Client: The target is a DUF4442 domain-containing protein from Mesonia.

Target sequence: MMLTSKKINFYTFFKLPAAWWSGVRVTTLTSKTCETYVRYSWRNQNPFKSMYFAVQAMAAELSTGALILKQLEEKELKVSMLVLGMKSKYFKKAVGKIKFSCLDGDKIGHSLLELNTKKSICTCILTANGYDEEGDLVANFEFEWTFKLK

Starting minibinder: MTLEELFDKVDEQQAGVTLTVEIKEIDGKTYYFFYLTDKDGEKYLVVASEEEVDEYLNELLFRN

Predicted complex (target, then binder):
Amino acid sequence: MMLTSKKINFYTFFKLPAAWWSGVRVTTLTSKTCETYVRYSWRNQNPFKSMYFAVQAMAAELSTGALILKQLEEKELKVSMLVLGMKSKYFKKAVGKIKFSCLDGDKIGHSLLELNTKKSICTCILTANGYDEEGDLVANFEFEWTFKLK
Amino acid sequence: MTLEELFDKVDEQQAGVTLTVEIKEIDGKTYYFFYLTDKDGEKYLVVASEEEVDEYLNELLFRN
């Protein structure tokens, strides 16, 4: 069964309730890209009248994680996935609808092929950028993902 | 500086902040290392256990 944005959002309701109840949703999922969105709201606001950075981080991380899952499904690979770290830079207060995009599908694919040939652990840094409704970059995230063959 | 104070500083400033997180296992336990460079270039380090991070995030999401 092909992985879709609807199936990932169903998964987040049951397995990632923090992301679901903060309003994080996957909107686009292909072999090469993933887009998530989250709308600034009472539920995810910080005391300074913008979106909590942690909610932004969850939306950004999901865009990278969902893309990995799509690649794994297409390649029929089973791996353990773990985030080892995150680097984030913030440029503008996050209000309104924020969209996070990961465009690193080819990078993931290359890393998974390398893992399969080396038969150990592989790491990959994936980037997710968040834009507001004005088209301004509000945050840049880099996630260090590790993959290990099962 | 406490984990809460660090996170509040990120949310208060946002523009100009860099936050780096490293996740390390020490003696079988998972620890989070939070490195913050604030908008004025000041640097902070907070180390928190997995339990402390989980507790803070749960309080954050269900405080309202």
């Amino acid at each position: 069964m092909m992985l879709t944005s609807k199936k990932i959002n169903f998964y987040t309701f049951f397995k990632l309730p923090a992301a679901w109840w903060s309003g994080v949703r996957v909107t686009t999922l292909t072999s090469k890209t993933c887009e998530t969105y989250v709308r600034y709201s009472w539920r995810n606001q910080n005391p300074f009248k913008s979106m909590y950075f942690a909610v932004q981080a969850m939306a950004a991380e999901l865009s990278t994680g969902a893309l990995i899952l799509k690649q794994l499904e297409e390649k029929e690979l089973k791996v353990s996935m773990l985030v080892l770290g995150m680097k984030s830079k913030y440029f503008k207060k996050a209000v309104g609808k924020i969209k996070f995009s990961c465009l690193d599908g080819d990078k993931i694919g290359h890393s998974l092929l390398e893992l399969n040939t080396k038969k150990s652990i592989c790491t990959c840094i994936l980037t997710a950028n968040g834009y507001d409704e004005e088209g301004d970059l509000v945050a840049n995230f880099e996630f260090e993902w590790t993959f290990k063959l099962k | 500086m406490t984990l809460e104070e660090l996170f509040d500083k990120v949310d208060e400033q946002q523009a100009g902040v860099t936050l780096t997180v490293e996740i390390k296992e020490i003696d079988g336990k998972t620890y989070y290392f939070f490195y913050l460079t604030d908008k004025d270039g000041e640097k902070y380090l907070v180390v928190a256990s997995e339990e402390e991070v989980d507790e803070y995030l749960n309080e954050l999401l269900f405080r309202n």

Consultant: All the structures and effects here are computed predictions for the binding interface, not measurements.

Client: In the first trial, what are D to E at position 8, E to W at position 12 and Q to H at position 14 likely to do to binding?

Consultant: They are predicted to diminish it greatly, with no reliable placement on the target. The binder's Q14 hydrogen-bonds to target S50 and the backbone of M51 and A94. A rigid ring may not reproduce that network, though any of the mutations could be responsible.

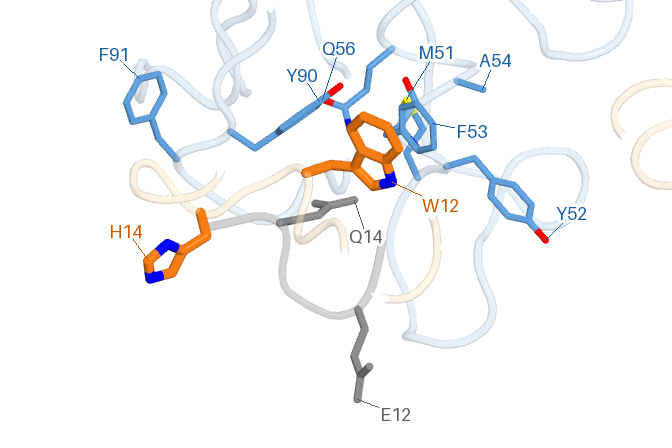
Q to H at position 14 and E to W at position 12 near target M51 and Y90, with old side chains gray, new ones orange and target residues blue. Here and below, any dashes link polar atoms that lie close in one sampled model; only those that persist from model to model count as bonds in the text.

Client: Is weaker binding expected with D to E at position 11, E to K at position 12 and T to D at position 20?

Consultant: Yes, far weaker binding is predicted, and the docking becomes uncertain. The binder's D11 nestles among target N46, F48, Y52 and F53, hydrogen-bonding to the F53 backbone. Extra length might spoil that fit, or the positive charge at 12 might clash with nearby target K93.

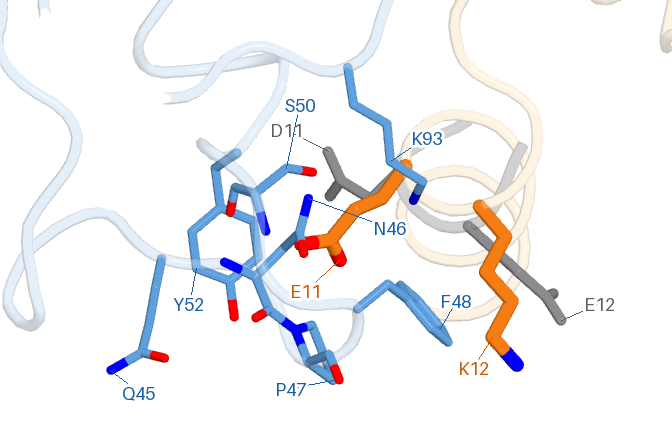
D to E at position 11 and E to K at position 12, with target N46, F48 and K93.

Client: With just D to N at position 11, would the binder hold on more firmly?

Consultant: No, about as firmly in the prediction. The similarly sized amide keeps the bond to the target's F53 backbone and adds one to N46, while packing less on F53. The negative charge seems dispensable, but the starting design remains the current lead.

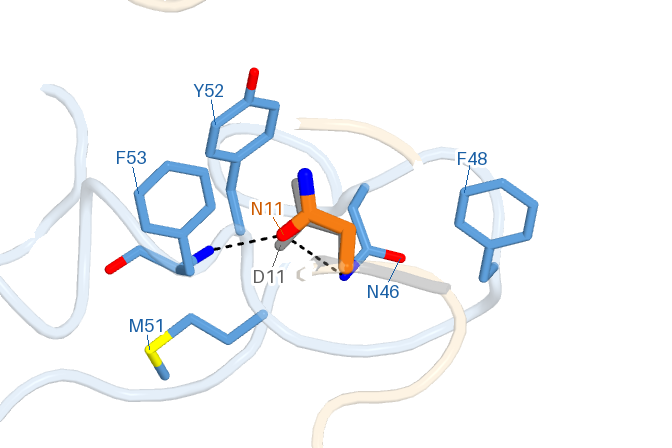
D to N at position 11, with target N46, F48 and F53.

Client: What's L to F at position 60 likely to do to binding?

Consultant: Very little in the prediction, so it is not kept. Both side chains rest on target Y52, and neighboring binder residues rearrange their contacts without a net benefit.

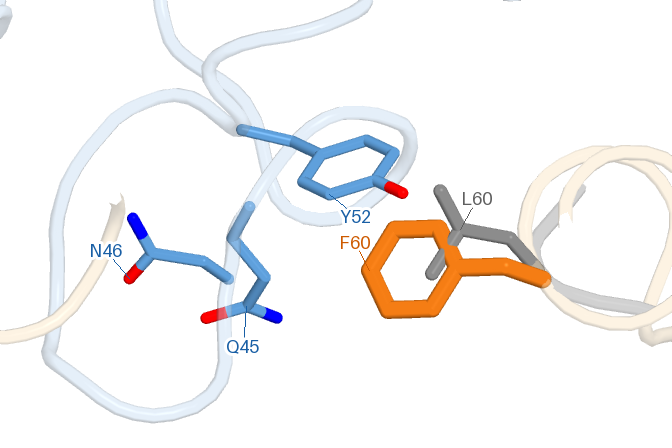
L to F at position 60, with target Q45, N46 and Y52.

Client: Is a variant with V to Y at position 10, D to G at position 11 and L to Y at position 19 predicted to bind less well than the current lead?

Consultant: Yes, much weaker binding is expected, with no dependable arrangement. The binder's V10 and L19 both lie against target F53, where larger rings could crowd each other. Glycine also removes the hydrogen-bonding side chain at 11 and tends to loosen helices.

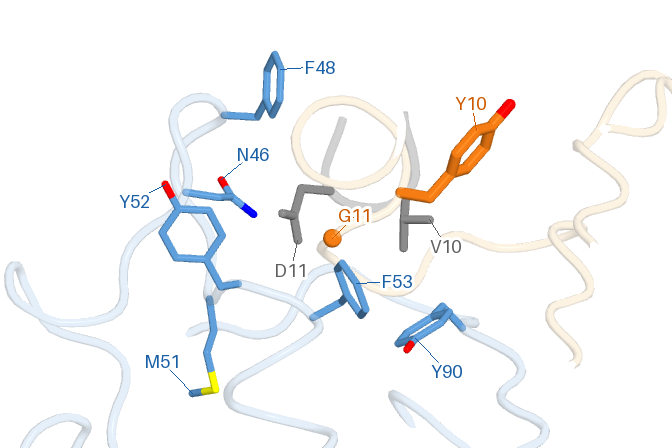
D to G at position 11 and V to Y at position 10, with target F53 and Y90.

Client: Would E to F at position 12 give a firmer hold?

Consultant: No, the predicted hold is far weaker, and the binder's placement is unclear. Its E12, on the first helix, lies against target F48 and bonds to K93 through its backbone. Losing a negative charge near that lysine may matter, but the contacts do not settle the cause.

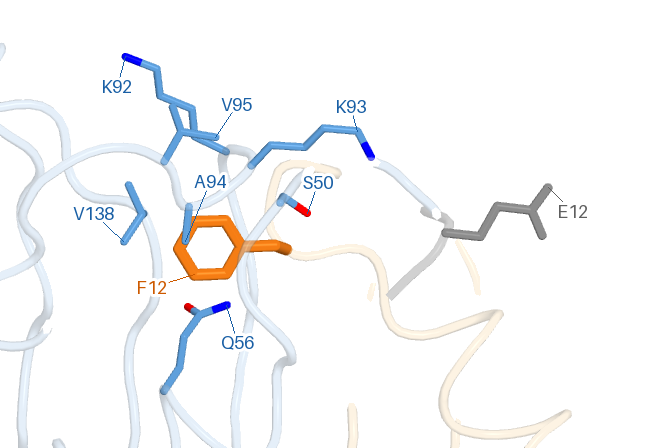
E to F at position 12, with target K92, K93 and A94.

Client: How are D to L at position 11, G to Y at position 16 and V to Q at position 17 likely to affect binding?

Consultant: They are expected to reduce it sharply, leaving no convincing complex. The binder's G16 and V17 begin its first strand and pair backbone to backbone with target Y90. Bulk at 16 could disturb that pairing, and leucine cannot make the side-chain bond at 11.

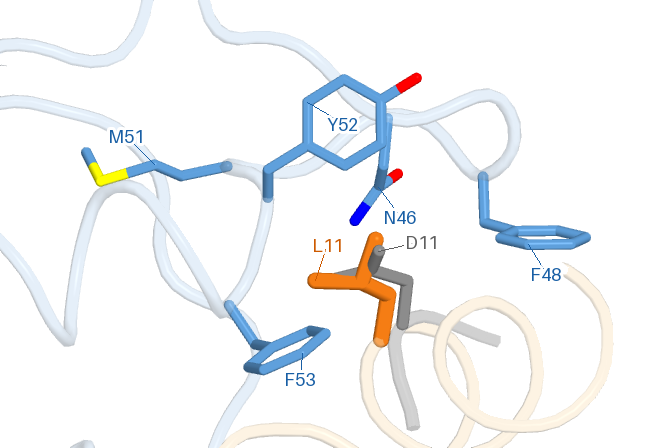
D to L at position 11, with target N46, Y52 and F53.

Client: Would one anticipate a loss from F to N at position 7, E to P at position 12 and E to D at position 22?

Consultant: Yes, a large predicted loss, without a trustworthy fit. The binder gives up the ring that meets target F53, and proline could distort its first helix. E22 only grazes target L84, making it a less obvious suspect.

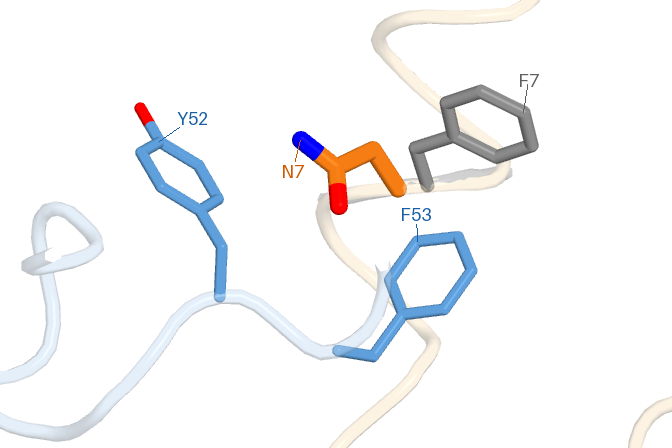
F to N at position 7, with target Y52 and F53.

Client: Given L to F at position 19, T to F at position 20 and E to K at position 22, would the grip tighten?

Consultant: No, it is predicted to loosen drastically, with the docking unresolved. The binder's L19 contacts target F53 while its backbone pairs with S88. New rings on this strand might disrupt the pairing, though their effects cannot be separated.

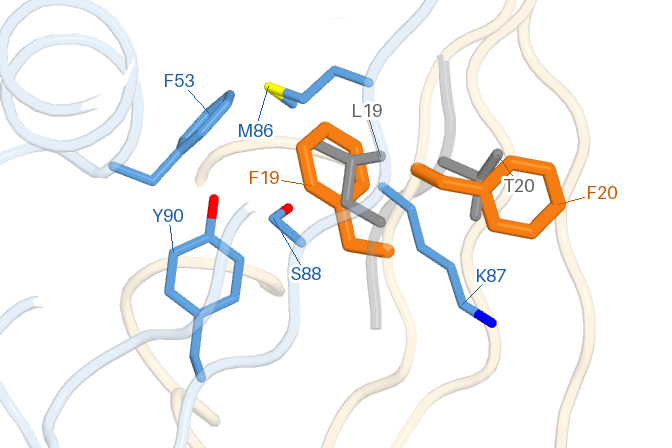
L to F at position 19 and T to F at position 20, with target F53, K87 and S88.

Client: What are D to N at position 11, E to K at position 22 and L to F at position 60 likely to do together?

Consultant: They are predicted to enhance binding, and this becomes the current lead. The binder's N11 keeps the bond to the target's F53 backbone, F60 spreads across target Q45, N46 and Y52, and K22 just brushes L84 and G85. The mutations at 11 and 60 are each neutral alone, so the gain may come from K22 or from the combination.

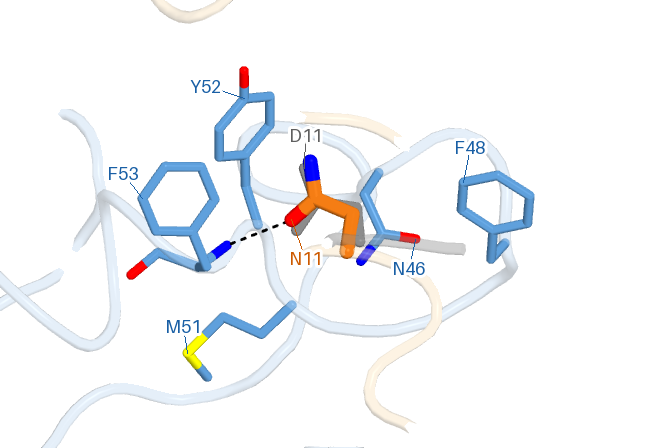
D to N at position 11, with target N46, F48 and Y52.

Client: Would N to L at position 11 be expected to bind less well than the current lead?

Consultant: Yes, far less well, and the model finds no secure placement. Leucine is close to asparagine in size but cannot hydrogen-bond to the target's F53 backbone. Despite its aromatic surroundings, this spot appears to need a polar group.

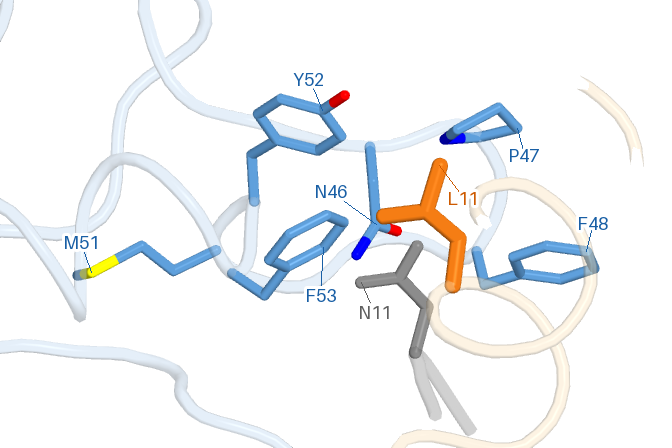
N to L at position 11, with target N46, F48 and F53.

Client: If the binder takes E to F at position 59, does it hold on more firmly?

Consultant: Yes, more firmly in the prediction, making this the current lead. E59, in the binder's tail loop, has no lasting contact, whereas the ring reaches target F53, A54 and M86. Covering that nonpolar patch plausibly helps. The binder's F60 also moves from target Y52 to E61 and V83.

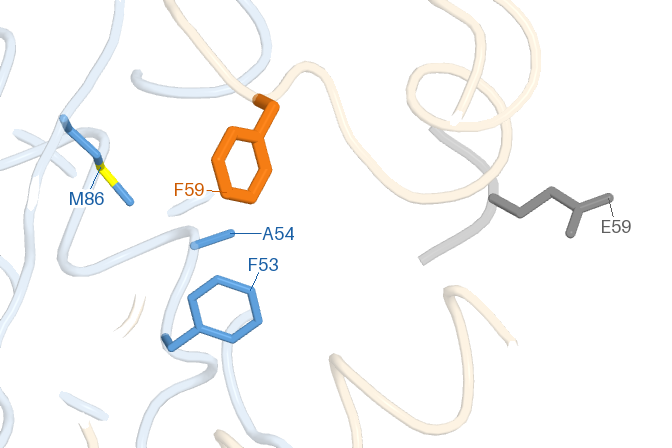
E to F at position 59, with target F53, A54 and M86.

Client: What's the likely effect of N to Y at position 11, Q to Y at position 14 and N to I at position 64?

Consultant: Much poorer predicted binding, with no well-defined complex. The binder's N11 and Q14 both hydrogen-bond to the target's backbone, and tyrosines are probably too large to do so in the same places. Its N64 hardly reaches target L82.

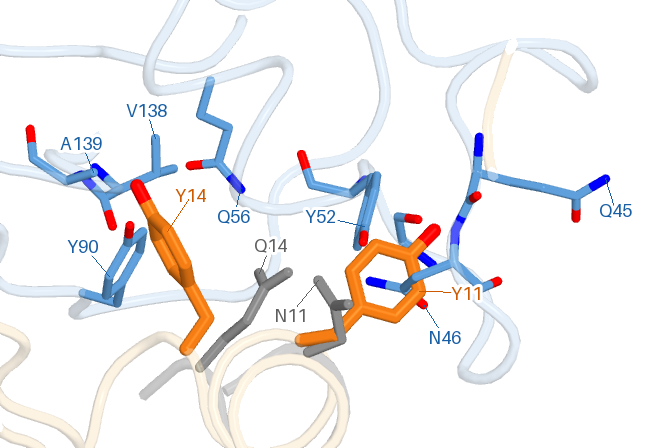
N to Y at position 11 and Q to Y at position 14, with target N46, S50 and Y52.

Client: Is weaker binding predicted for N to A at position 11, L to V at position 19 and F to P at position 60?

Consultant: Yes, a steep drop is expected, and the binder's position is in doubt. Alanine cannot make the side-chain bonds at 11, valine has less reach toward target F53, and proline removes a ring lying across target V83, M86 and F143. Any of these could contribute.

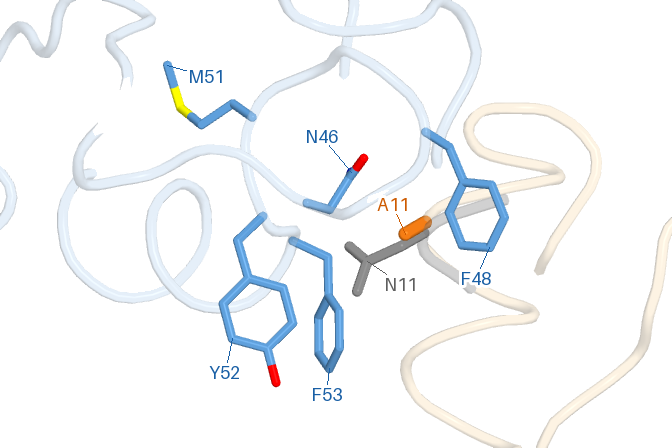
N to A at position 11, with target N46, Y52 and F53.

Client: Would D to V at position 8, L to H at position 19 and L to G at position 61 strengthen the hold?

Consultant: No, the computed hold is much weaker. The binder's V8 meets target F48 and H19 keeps the old contacts, but G61 loses leucine's packing on target L16, A19, M58 and E61. The binder's F59 and F60 shed contacts too. That suggests a loosened tail, although a polar ring at 19 may also cost something.

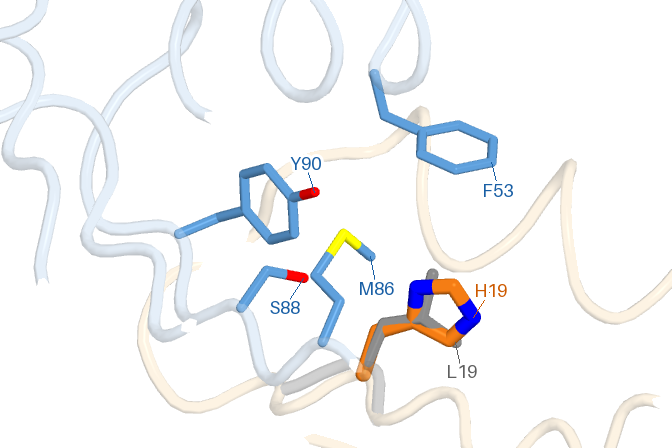
L to H at position 19, with target F53, M86 and S88.

Client: What's N to F at position 58 likely to do to binding?

Consultant: It is predicted to improve it, so it joins the current lead. The binder's N58 only skims target A18 and M58. The new ring takes over target F53 and M86 from the binder's F59, which shifts to A18, so the tail seems to cover more nonpolar surface. The binder's Y56 also gains a backbone bond to target Y52.

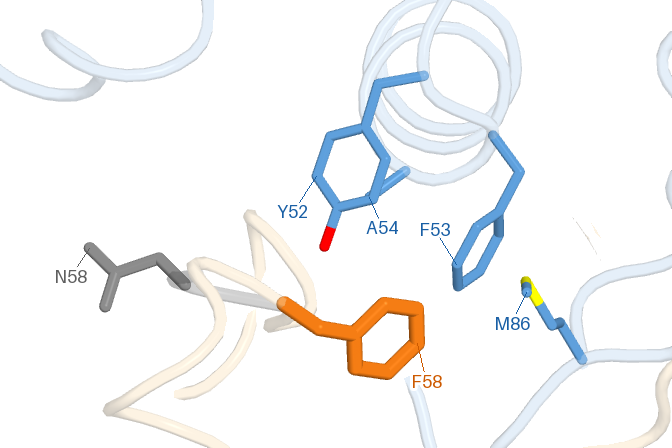
N to F at position 58, with target F53, A54 and M86.

Client: Is a variant with G to V at position 16, F to K at position 60 and R to L at position 63 expected to bind less well than the current lead?

Consultant: Yes, far weaker binding is predicted, with no credible docking. Lysine puts a charge on a largely nonpolar target patch, the binder's R63 no longer offers its bond to the target's V83 backbone, and valine may strain the pairing with target Y90.

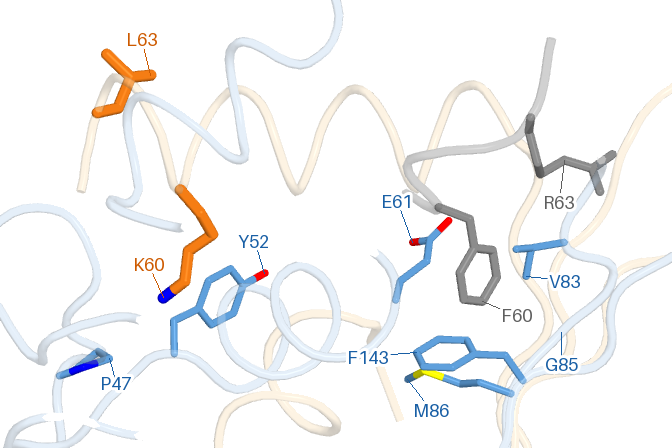
F to K at position 60 and R to L at position 63, with target E61, V83 and F143.

Client: With Q to E at position 13, Y to T at position 56 and F to A at position 60, would the binder hold tighter?

Consultant: No, the modelled hold is far looser. None of the new residues keeps a stable contact, the binder shifts, and its F58 leaves target F53. Losing the broad ring at 60 is a plausible cause, though it is not isolated.

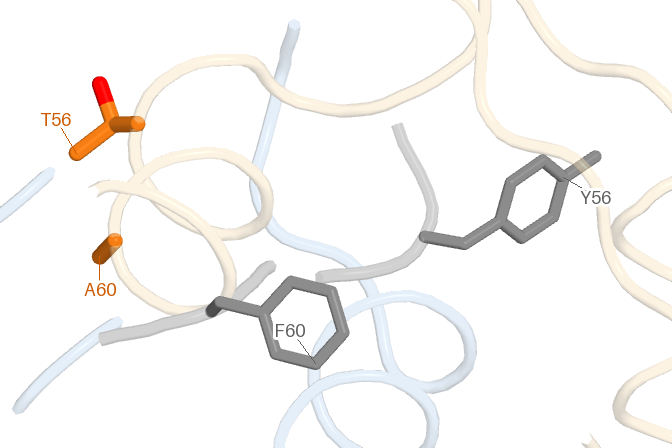
F to A at position 60 and Y to T at position 56 on the binder.

Client: Which design comes out best overall?

Consultant: The one with D to N at position 11, E to K at position 22, N to F at position 58, E to F at position 59 and L to F at position 60. It is predicted to bind far better than the start.

Final sequence: MTLEELFDKVNEQQAGVTLTVKIKEIDGKTYYFFYLTDKDGEKYLVVASEEEVDEYLFFFLFRN

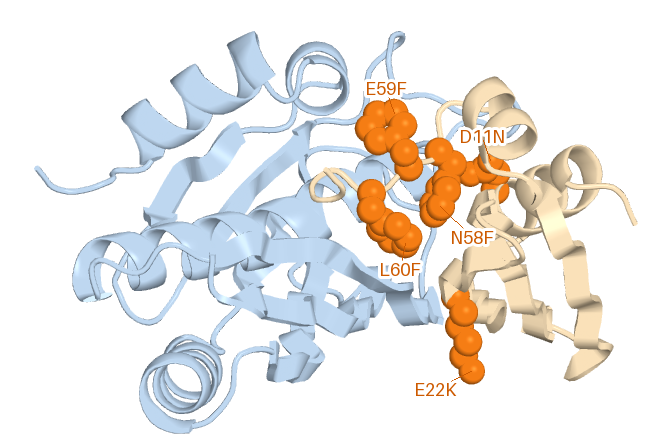
The whole final complex, with the target pale blue, the binder pale orange and the mutated side chains as orange spheres.

Client: What does this target want from a binder?

Consultant: The predictions favor a binder strand, positions 16 to 23, paired with target L84 to Y90, with nonpolar F7, V10 and L19 around target F53. They favor a short polar side chain, D or N, at binder position 11, and retaining E12 and the hydrogen-bonding Q14.

In the tail, they favor phenylalanines at 58 and 59 to cover target F53, M86 and A18. Beside these, binder F60, L61 and F62 pack against the target, and R63 bonds to its backbone.

They disfavor leucine at 11 and phenylalanine at 12. With less certainty, since those mutations come in groups, they also argue against bulkier residues at 14, 16 and 19, and small or charged replacements at 60 or glycine at 61.